# A nanobody against a DUF4224 domain-containing protein

The target was a DUF4224 domain-containing protein from Alcaligenaceae.

Target sequence: MPETSILLKRPELEELTGTKQPLRMAAWLERRHWVYEPPERRGEIPKVSRQHFEDRMSGKSTTPRRSGPRVDFFLTS

Starting nanobody, numbered sequentially along the chain: QVQLQESGGGLVQPGGSLRLSCAASGFISKGLFRGWFRQAPGKEREFVAASLPAFGFTNYADSVKGRFTISTDNAKNTVYLQMNSLNSGDTAVYYCAAIKQFGGFVRSAEDYDYWGQGTQVTVSS

Predicted structure:
Amino acid sequence: MPETSILLKRPELEELTGTKQPLRMAAWLERRHWVYEPPERRGEIPKVSRQHFEDRMSGKSTTPRRSGPRVDFFLTS
Amino acid sequence: QVQLQESGGGLVQPGGSLRLSCAASGFISKGLFRGWFRQAPGKEREFVAASLPAFGFTNYADSVKGRFTISTDNAKNTVYLQMNSLNSGDTAVYYCAAIKQFGGFVRSAEDYDYWGQGTQVTVSS
Repeated sequence: MPETSILLKRPELEELTGTKQPLRMAAWLERRHWVYEPPERRGEIPKVSRQHFEDRMSGKSTTPRRSGPRVDFFLTS
Repeated sequence: QVQLQESGGGLVQPGGSLRLSCAASGFISKGLFRGWFRQAPGKEREFVAASLPAFGFTNYADSVKGRFTISTDNAKNTVYLQMNSLNSGDTAVYYCAAIKQFGGFVRSAEDYDYWGQGTQVTVSS
């Protein structure tokens, strides 16, 4: 049986964002308002859930971003 | 530049089956998002199905779920739409489409960059 990870794997993020550089991946995600967890250490990829990816691609809006710095930023714009 | 060519349309009785093919040529990145849309006379183009093989992702319109299956043959750069249990509501011109880059929604026709010419599917008793 094929296994599907809960998070997008590095090759999937590379395909999605068009870059191999984790900081540029995060910038791509930020500009397009994806829900992700930023890298904590040099070389780490951003964490994007597979469910969020699938919801985004299918046109299901996830609920507005949860409380936090990104939600506050988004609400002021 | 990507070029798309549909084939496999035709006349079929209710309950019947057809398989549509969409061959792509030109520059194609791995994981190119390809989908099927359809348009009946007097109606807006509607989403049918989409595949993103690099992510193991498929998505279907509710009206075709369980009856239609999208698949790919990467060696031939071809995407297929197997249509089973056809009914009169499936009568339409079927279009193959592809997205050059991510950033849009798979169900939104305006996000697709490339379109084929269409192939007619007619379901009649």

Nothing was measured in a lab: every structure and every outcome came from computational prediction.

## CDR3 and the neighboring loops

The first step made three mutations in the binder, p.Ser29Ile + p.Leu52Phe + p.Phe102Leu. Ser29 had no stable partner, Leu52 grazed the target's Phe53, and Phe102 lay against the target's Glu15, Leu16 and Met57. Predicted binding was reduced, and the starting design remained the incumbent, the best so far. The variant could not be placed reliably. Shrinking Phe102 may have cost hydrophobic contact, but the three effects could not be separated.

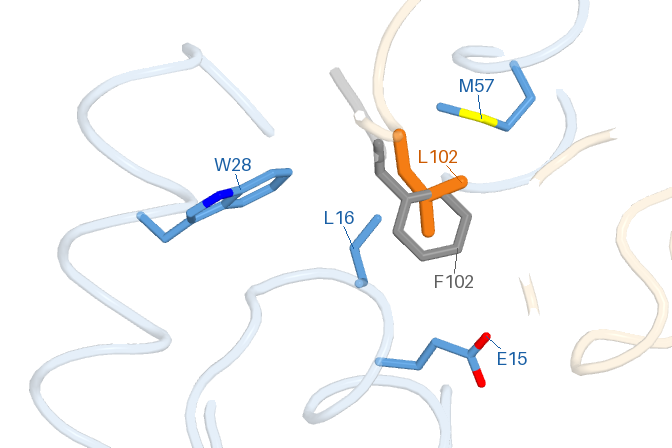
Binder mutation p.Phe102Leu near target Glu15, Leu16, Trp28 and Met57, with the old side chain gray, the new one orange and target residues blue, as in all close-ups. The close-ups each come from a single predicted structure, whose polar contacts are dashed; some don't hold up in repeat predictions, and the text doesn't count them.

Step 2 tried p.Phe105Ser alone, replacing a CDR3 ring that rested on the target's Gly59. This was predicted to strengthen binding, and the variant became the incumbent. The serine lightly brushed the target from Arg56 through Gly59. A small polar side chain probably fitted this helix end more comfortably than a bulky ring.

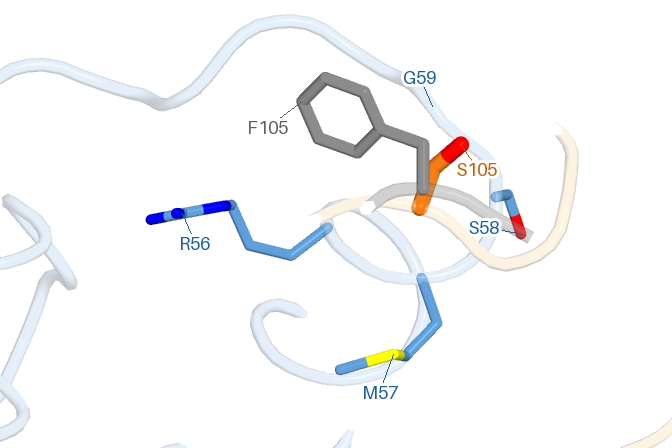
p.Phe105Ser beside target Arg56, Met57, Ser58 and Gly59.

Step 3 combined p.Lys30Gly + p.Leu52Ile + p.Phe102Pro + p.Gly103Asp. Lys30 grazed target Glu15, Leu52 now leaned on target Met57, Phe102 covered target Glu15, Leu16 and Met57, and Gly103 had no regular contact. The variant underperformed in silico and was dropped. Asp103 formed a salt bridge with target Arg32 and a backbone hydrogen bond to target Arg56, while the binder's Phe55 reached target Leu8. Pro102, however, kept only Met57, and the lost aromatic coverage may have outweighed those gains.

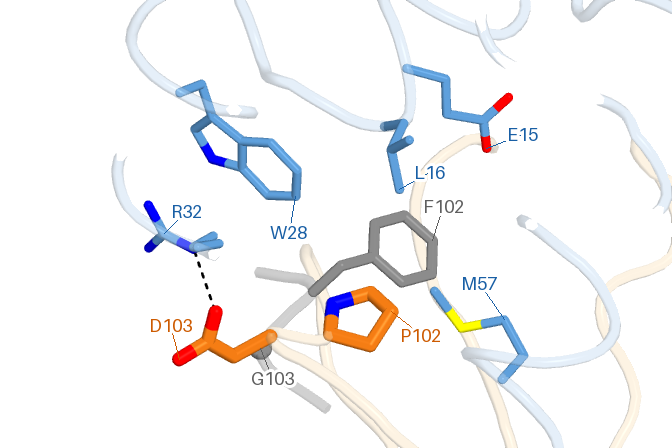
p.Phe102Pro + p.Gly103Asp with target Glu15, Leu16, Trp28, Arg32 and Met57.

In step 4, p.Ser29Arg + p.Gly56Arg + p.Gly103Glu put charges at three positions that lacked steady partners. Predicted binding was essentially unchanged, so the incumbent stayed. The binder's Arg29 paired with target Glu15 and its Glu103 with target Arg32, while its Arg56 skimmed target Pro2 and Glu3. Exposed salt bridges often barely repay the cost of shedding water, which may have applied here.

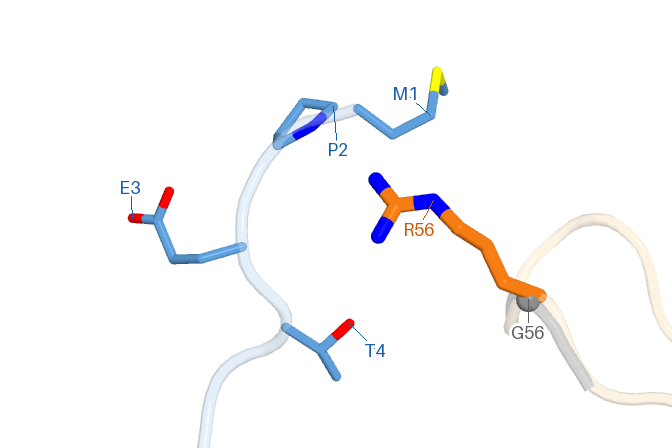
p.Gly56Arg near target Met1, Pro2, Glu3 and Thr4.

## CDR2 and the rim of the contact

Step 5 introduced p.Gly31Arg + p.Phe55Arg + p.Phe57Asn + p.Gly104Tyr. Phe55 sat against target Glu12, Glu15, Leu16 and Phe53, and Phe57 against target Glu54 and Met57. Gly31 lightly touched target Glu15, and Gly104 target Arg56 and Met57. Predicted affinity fell sharply, and the set was discarded. No trustworthy complex emerged, plausibly because both CDR2 rings became polar while two glycines gained bulk.

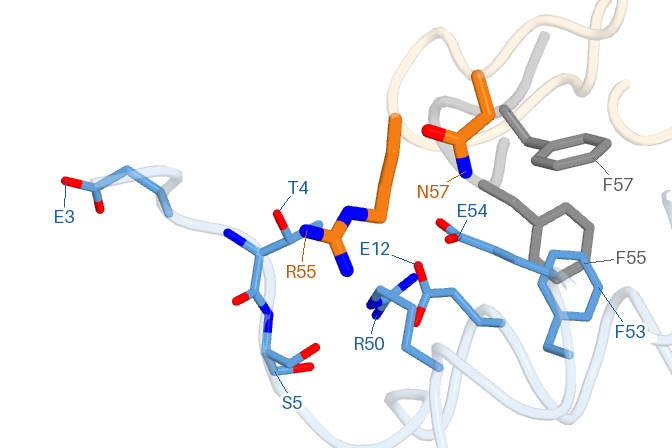
p.Phe55Arg + p.Phe57Asn, laid onto the earlier design's pose, near target Glu12, Arg50, Phe53 and Glu54.

Step 6 was p.Ser29Arg + p.Lys30Ser + p.Gly103Glu. Of the old residues, only Lys30 reached the target, just brushing Glu15. The variant ran level with the incumbent in silico and was not kept. Glu103 again bridged to target Arg32, and Ser30 kept the faint contact, but Arg29 found no lasting partner, suggesting that its earlier salt bridge was easily lost.

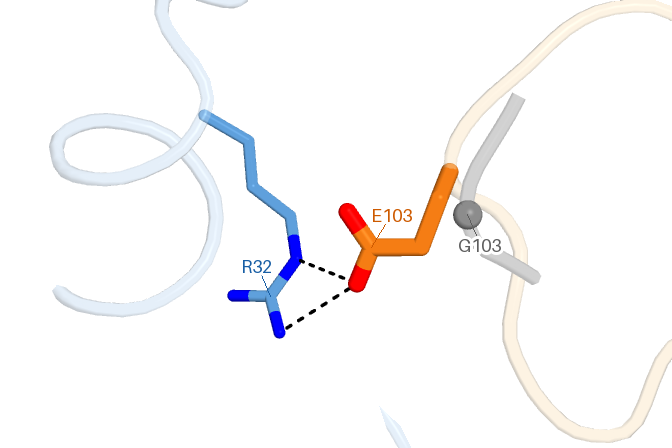
p.Gly103Glu with target Arg32.

Step 7 isolated p.Leu52Ile, where the leucine leaned on target Met57. The mutation was predicted to weaken binding and was set aside. Isoleucine touched the same methionine, so the contacts did not explain the loss.

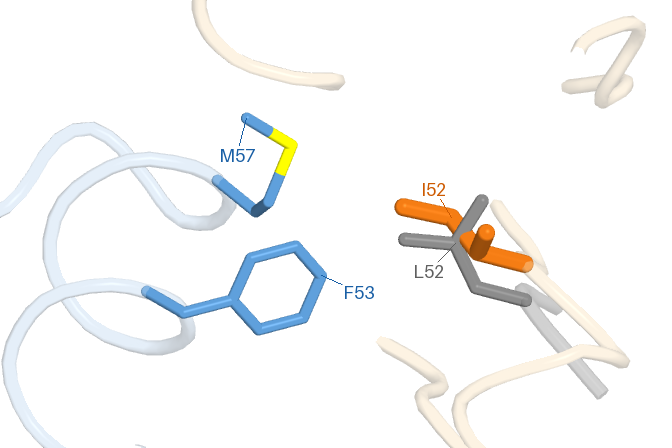
p.Leu52Ile beside target Phe53 and Met57.

Step 8, p.Phe55Tyr, added a hydroxyl to the ring nestled among target Glu12, Glu15, Leu16 and Phe53. Predicted binding was greatly reduced, and phenylalanine stayed. The variant had no dependable placement. Since nothing else changed, the site apparently had little tolerance for extra length or polarity at the ring's tip.

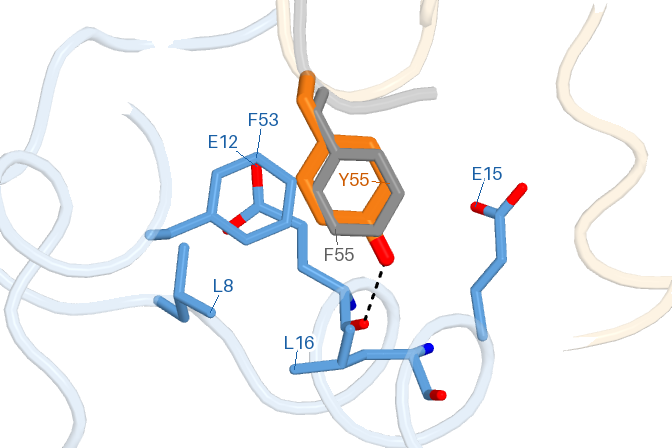
p.Phe55Tyr among target Leu8, Glu12, Glu15, Leu16 and Phe53.

## Around the target's Met57 and Arg32

Step 9 brought p.Asn59Gln + p.Ser105Gln + p.Val106Trp. Asn59 hydrogen-bonded to target Ser58, and Ser105 skimmed the target's Arg56 through Gly59. Val106 lay against target Met57 and shared a backbone-to-backbone hydrogen bond with it. The combination underperformed badly in silico and was rejected. Its binding geometry was uncertain, but three larger side chains could well have crowded this close approach.

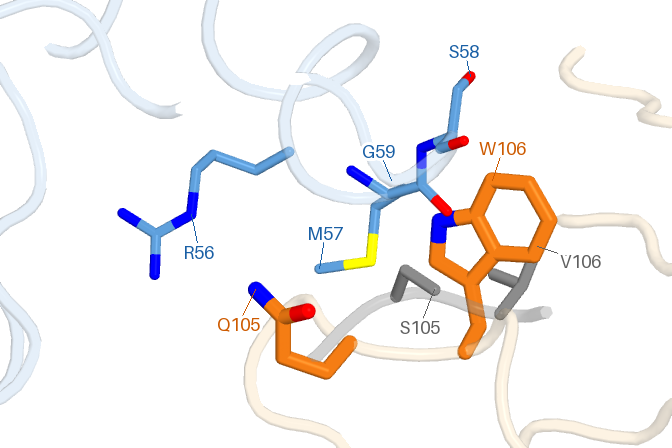
p.Ser105Gln + p.Val106Trp, laid onto the earlier design's pose, by target Arg56 through Gly59.

In step 10, p.Ser105Pro stood alone, replacing the serine that brushed target Arg56 through Gly59. Predicted affinity fell, and the serine was retained. Proline settled against target Gly59 only, as the original phenylalanine had. Its rigid backbone may have hindered the loop from following the target's surface.

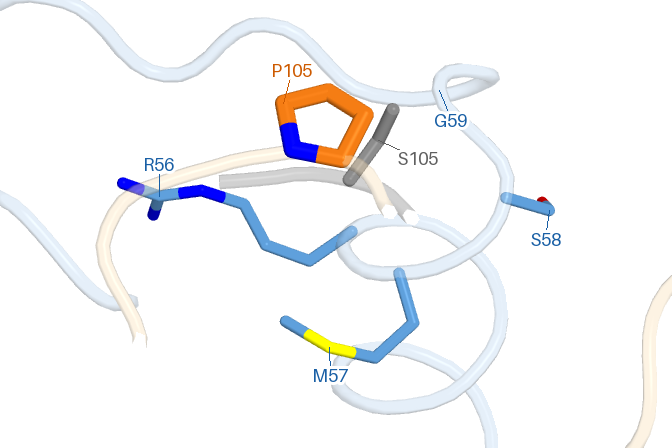
p.Ser105Pro beside target Arg56 through Gly59.

Step 11 took p.Gly103Glu by itself, at a glycine with no steady contact. Predicted binding held about even, leaving the incumbent in place. The glutamate once more formed a salt bridge with target Arg32. This pairing was reproducible, then, yet brought no evident benefit on its own.

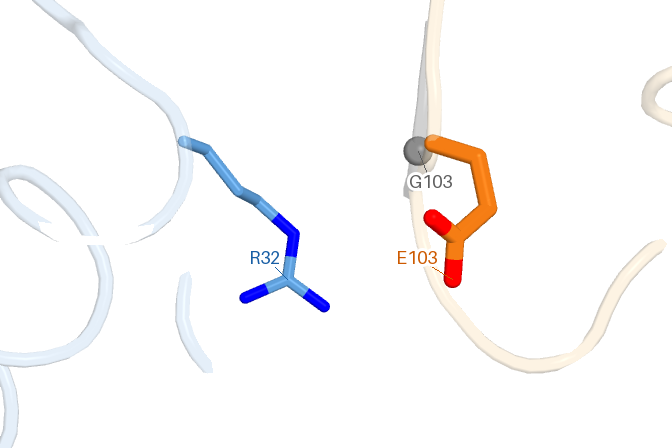
p.Gly103Glu facing target Arg32.

Step 12 joined p.Asn59Tyr + p.Gln101Ser + p.Phe102Met. Asn59 had its hydrogen bond to target Ser58, Gln101 grazed target Arg32, and Phe102 spanned target Glu15, Leu16 and Met57. The set was predicted to weaken binding severely and went no further. No credible arrangement was found. Losing the hydrogen bond, trading a flat ring for a flexible chain, or both could have been responsible.

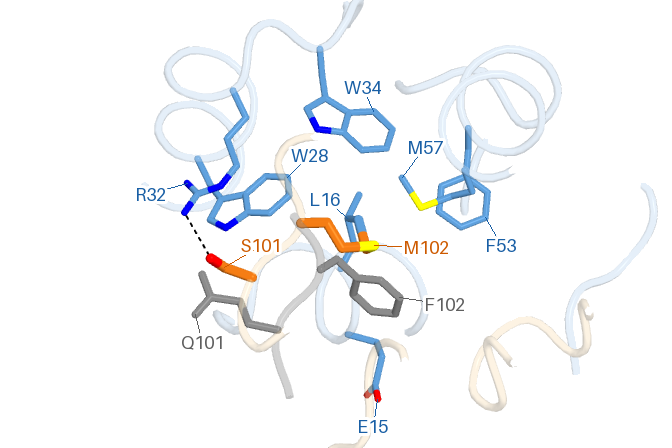
p.Phe102Met + p.Gln101Ser near target Glu15, Leu16, Trp28, Arg32, Phe53 and Met57.

## CDR1 and the target's Glu15

Step 13 tested p.Leu32Asn + p.Leu52Ile + p.Gly103Glu. The binder's Leu32 just reached target Glu15, Leu52 rested on target Met57, and Gly103 was unengaged. Predicted binding was improved, and all three mutations were carried forward. Asn32 had no stable target contact, Ile52 stayed on Met57, and Glu103 lay against target Arg32 in a salt bridge. The binder's Phe102 also gained target Phe53.

Alone, p.Leu52Ile had been unfavorable and p.Gly103Glu neutral. The gain therefore seemed to require p.Leu32Asn or an interplay among the mutations, perhaps by letting the loops settle differently.

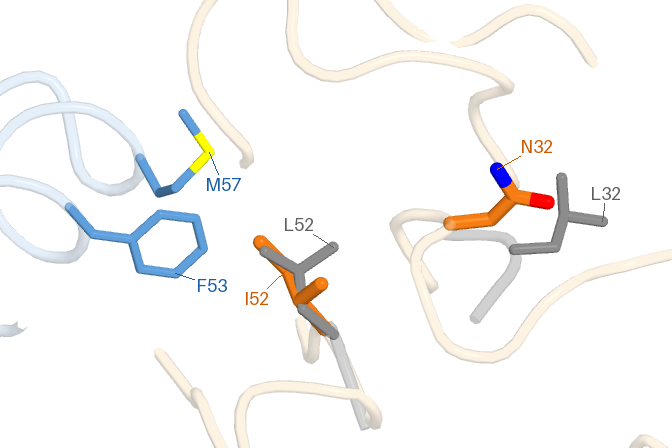
p.Leu52Ile + p.Leu32Asn, with target Phe53 and Met57.

Step 14 applied p.Gly31Asn + p.Phe55Arg + p.Gly104Trp + p.Ser105Tyr to the new incumbent. Gly31 now made a backbone hydrogen bond to target Glu15, and Phe55 still lay among target Glu12, Glu15, Leu16 and Phe53. Gly104 brushed target Arg56 and Met57, while Ser105 pressed against target Met57 and Ser58. Predicted affinity dropped steeply, and the variant was abandoned. It could not be positioned with confidence. Removing Phe55 and enlarging three small residues were both plausible causes.

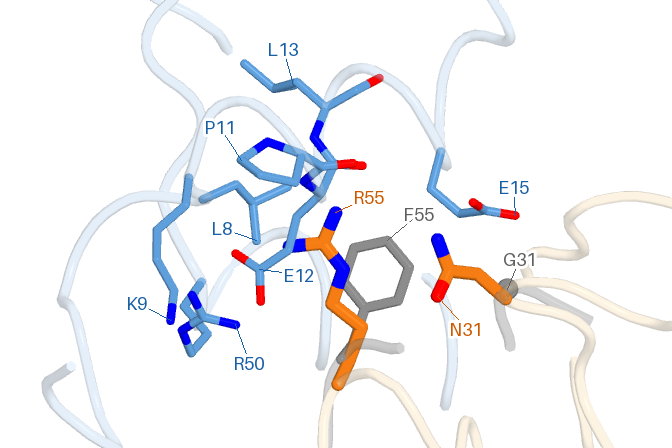
p.Phe55Arg + p.Gly31Asn, laid onto the earlier design's pose, near target Leu8, Glu12, Glu15 and Arg50.

Step 15 was p.Ser29Ile + p.Gly31Lys + p.Ser105Asp. Ser29 skimmed target Glu15, Gly31 hydrogen-bonded to it through the backbone, and Ser105 met target Met57 and Ser58. In silico, the variant underperformed by a wide margin and was not adopted. Ile29 had no regular partner, Lys31 lay against Glu15 without the hydrogen bond, and Asp105 shifted to target Ser58 and Gly59. The binder's Ala54 gained contact with Glu15, but its Phe102 lost target Phe53. The larger residues may have nudged the loops out of position.

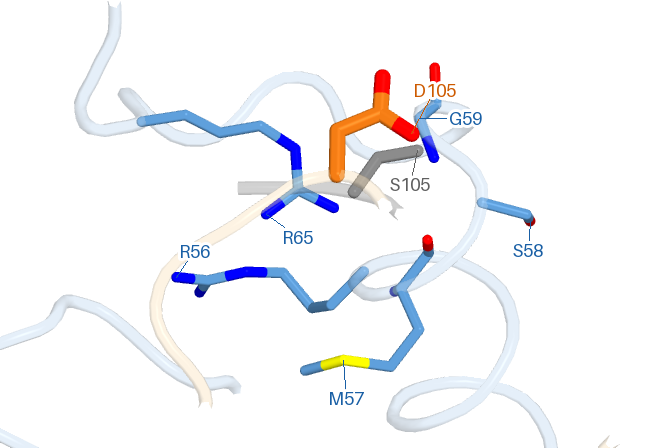
p.Ser105Asp, with the old binder laid onto the new pose, near target Arg56 through Gly59 and Arg65.

## CDR2 and the target's helices

Step 16 combined p.Phe33Tyr + p.Phe55Tyr + p.Gly104Ser + p.Val106Gln. Phe33 and Val106 both leaned on target Met57, Val106 also bonding to its backbone. Gly104 grazed target Arg56 and Met57, and Phe55 occupied its site by target Leu16 and Phe53. Predicted binding was heavily reduced, and the incumbent stood. No reliable complex was obtained. Given step 8, p.Phe55Tyr might have sufficed, leaving the other mutations hard to judge.

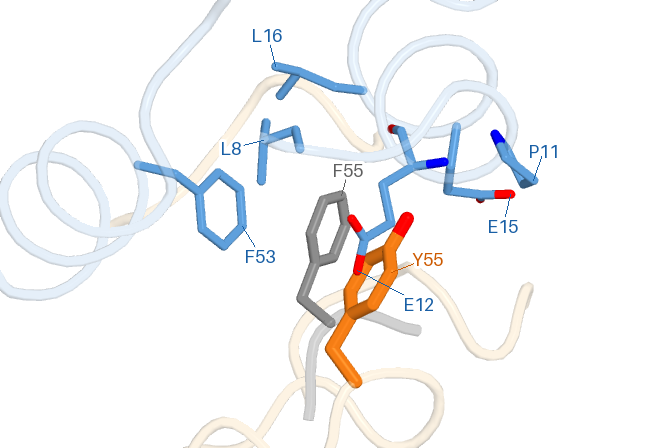
p.Phe55Tyr, laid onto the earlier design's pose, among target Leu8, Glu12, Glu15, Leu16 and Phe53.

In step 17, p.Ile52Thr + p.Phe57Ile + p.Ser105Pro changed three residues that all met target Met57. Phe57 also touched target Glu54, and Ser105 target Ser58. These mutations were predicted to weaken binding greatly, and none was kept. The variant's placement was doubtful. Proline had already been unfavorable, and smaller residues at 52 and 57 probably left the methionine less well covered.

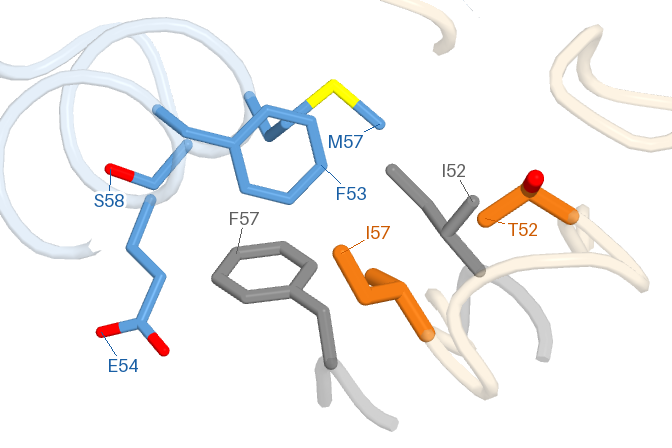
p.Phe57Ile + p.Ile52Thr near target Phe53, Glu54, Met57 and Ser58.

Step 18 made p.Ser29Arg + p.Phe33Ala + p.Ala54Leu + p.Gly56Arg. Ser29 and Ala54 each brushed target Glu15, Phe33 rested on target Met57, and Gly56 had no steady partner. Predicted affinity rose, and this variant took over as incumbent. The binder's Arg29 formed a salt bridge with Glu15, its Leu54 lay across target Glu12 and Glu15, and its Arg56 skimmed target Glu3 and Thr4. Ala33 made no lasting contact, and Phe55 gave up target Glu15 and Leu16.

Both arginines had appeared in step 4 without a net gain. That pointed toward Leu54 covering the glutamates' nonpolar stems, or toward room freed by Ala33, though neither was tested alone.

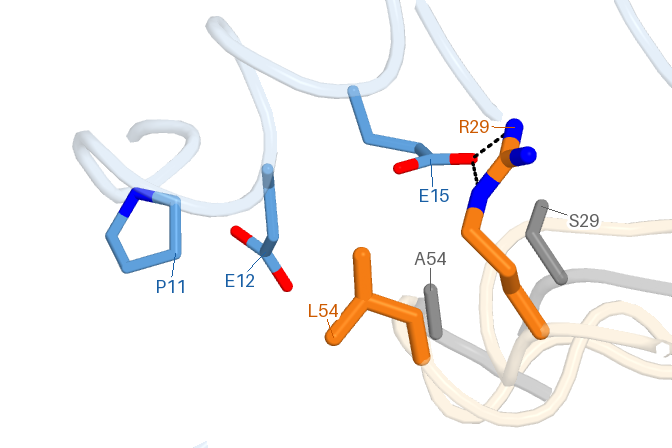
p.Ala54Leu + p.Ser29Arg beside target Pro11, Glu12 and Glu15.

Step 19 tried p.Ile52Asp + p.Phe57Ile + p.Arg107Leu. Ile52 sat on target Met57, Phe57 now spanned target Phe53, Glu54 and Met57, and Arg107 grazed target Ser58. The variant fell far short of the incumbent in silico and was discarded. Its position on the target was unresolved. Putting a charge against methionine while removing the neighboring ring likely disrupted the hydrophobic center.

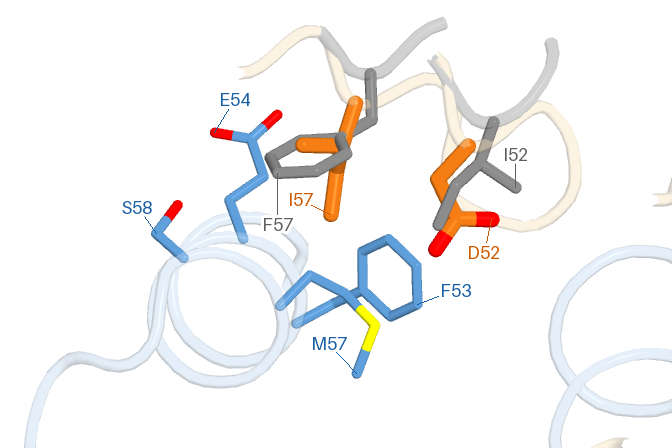
p.Phe57Ile + p.Ile52Asp, laid onto the earlier design's pose, near target Phe53, Glu54, Met57 and Ser58.

## What the target wanted from a binder

The best design came from step 18 and carried p.Ser29Arg + p.Leu32Asn + p.Phe33Ala + p.Leu52Ile + p.Ala54Leu + p.Gly56Arg + p.Gly103Glu + p.Phe105Ser. Its predicted binding was far better than the starting design's, and its interface was modelled with confidence.

Final sequence: QVQLQESGGGLVQPGGSLRLSCAASGFIRKGNARGWFRQAPGKEREFVAASIPLFRFTNYADSVKGRFTISTDNAKNTVYLQMNSLNSGDTAVYYCAAIKQFEGSVRSAEDYDYWGQGTQVTVSS

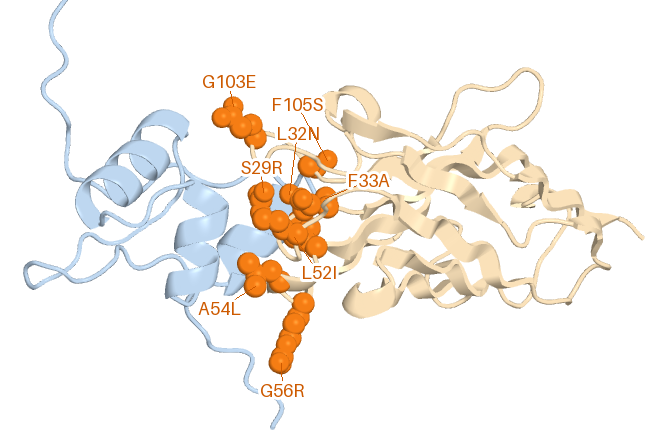
The whole final complex, with the target pale blue, the binder pale orange and side chains that differ from the start as orange spheres.

The predictions favored a hydrophobic center built on three binder phenylalanines. Phe55 met target Leu8, Glu12 and Phe53; Phe57 met target Phe53, Glu54 and Met57; and Phe102 met target Glu15, Leu16, Phe53 and Met57. Every variant replacing one of them fared worse, although only Phe55 was changed alone. Aliphatic residues flanked the rings, with Ile52 on target Met57 and Leu54 on target Glu12 and Glu15.

At the target's helix end, the predictions favored a small serine at binder position 105, with Val106 bonding to the backbone of target Met57 and Asn59 to target Ser58. Complementary charges suited the rim, Arg29 facing target Glu15 and Glu103 facing target Arg32, but these salt bridges were not enough by themselves.

The clearest things to avoid were tyrosine at binder position 55 and phenylalanine or proline at 105. With less certainty, because the evidence came from combined mutations, the predictions also disfavored enlarging the binder's Gly31, Gly104 or Val106, and placing polar side chains at its positions 52 and 57.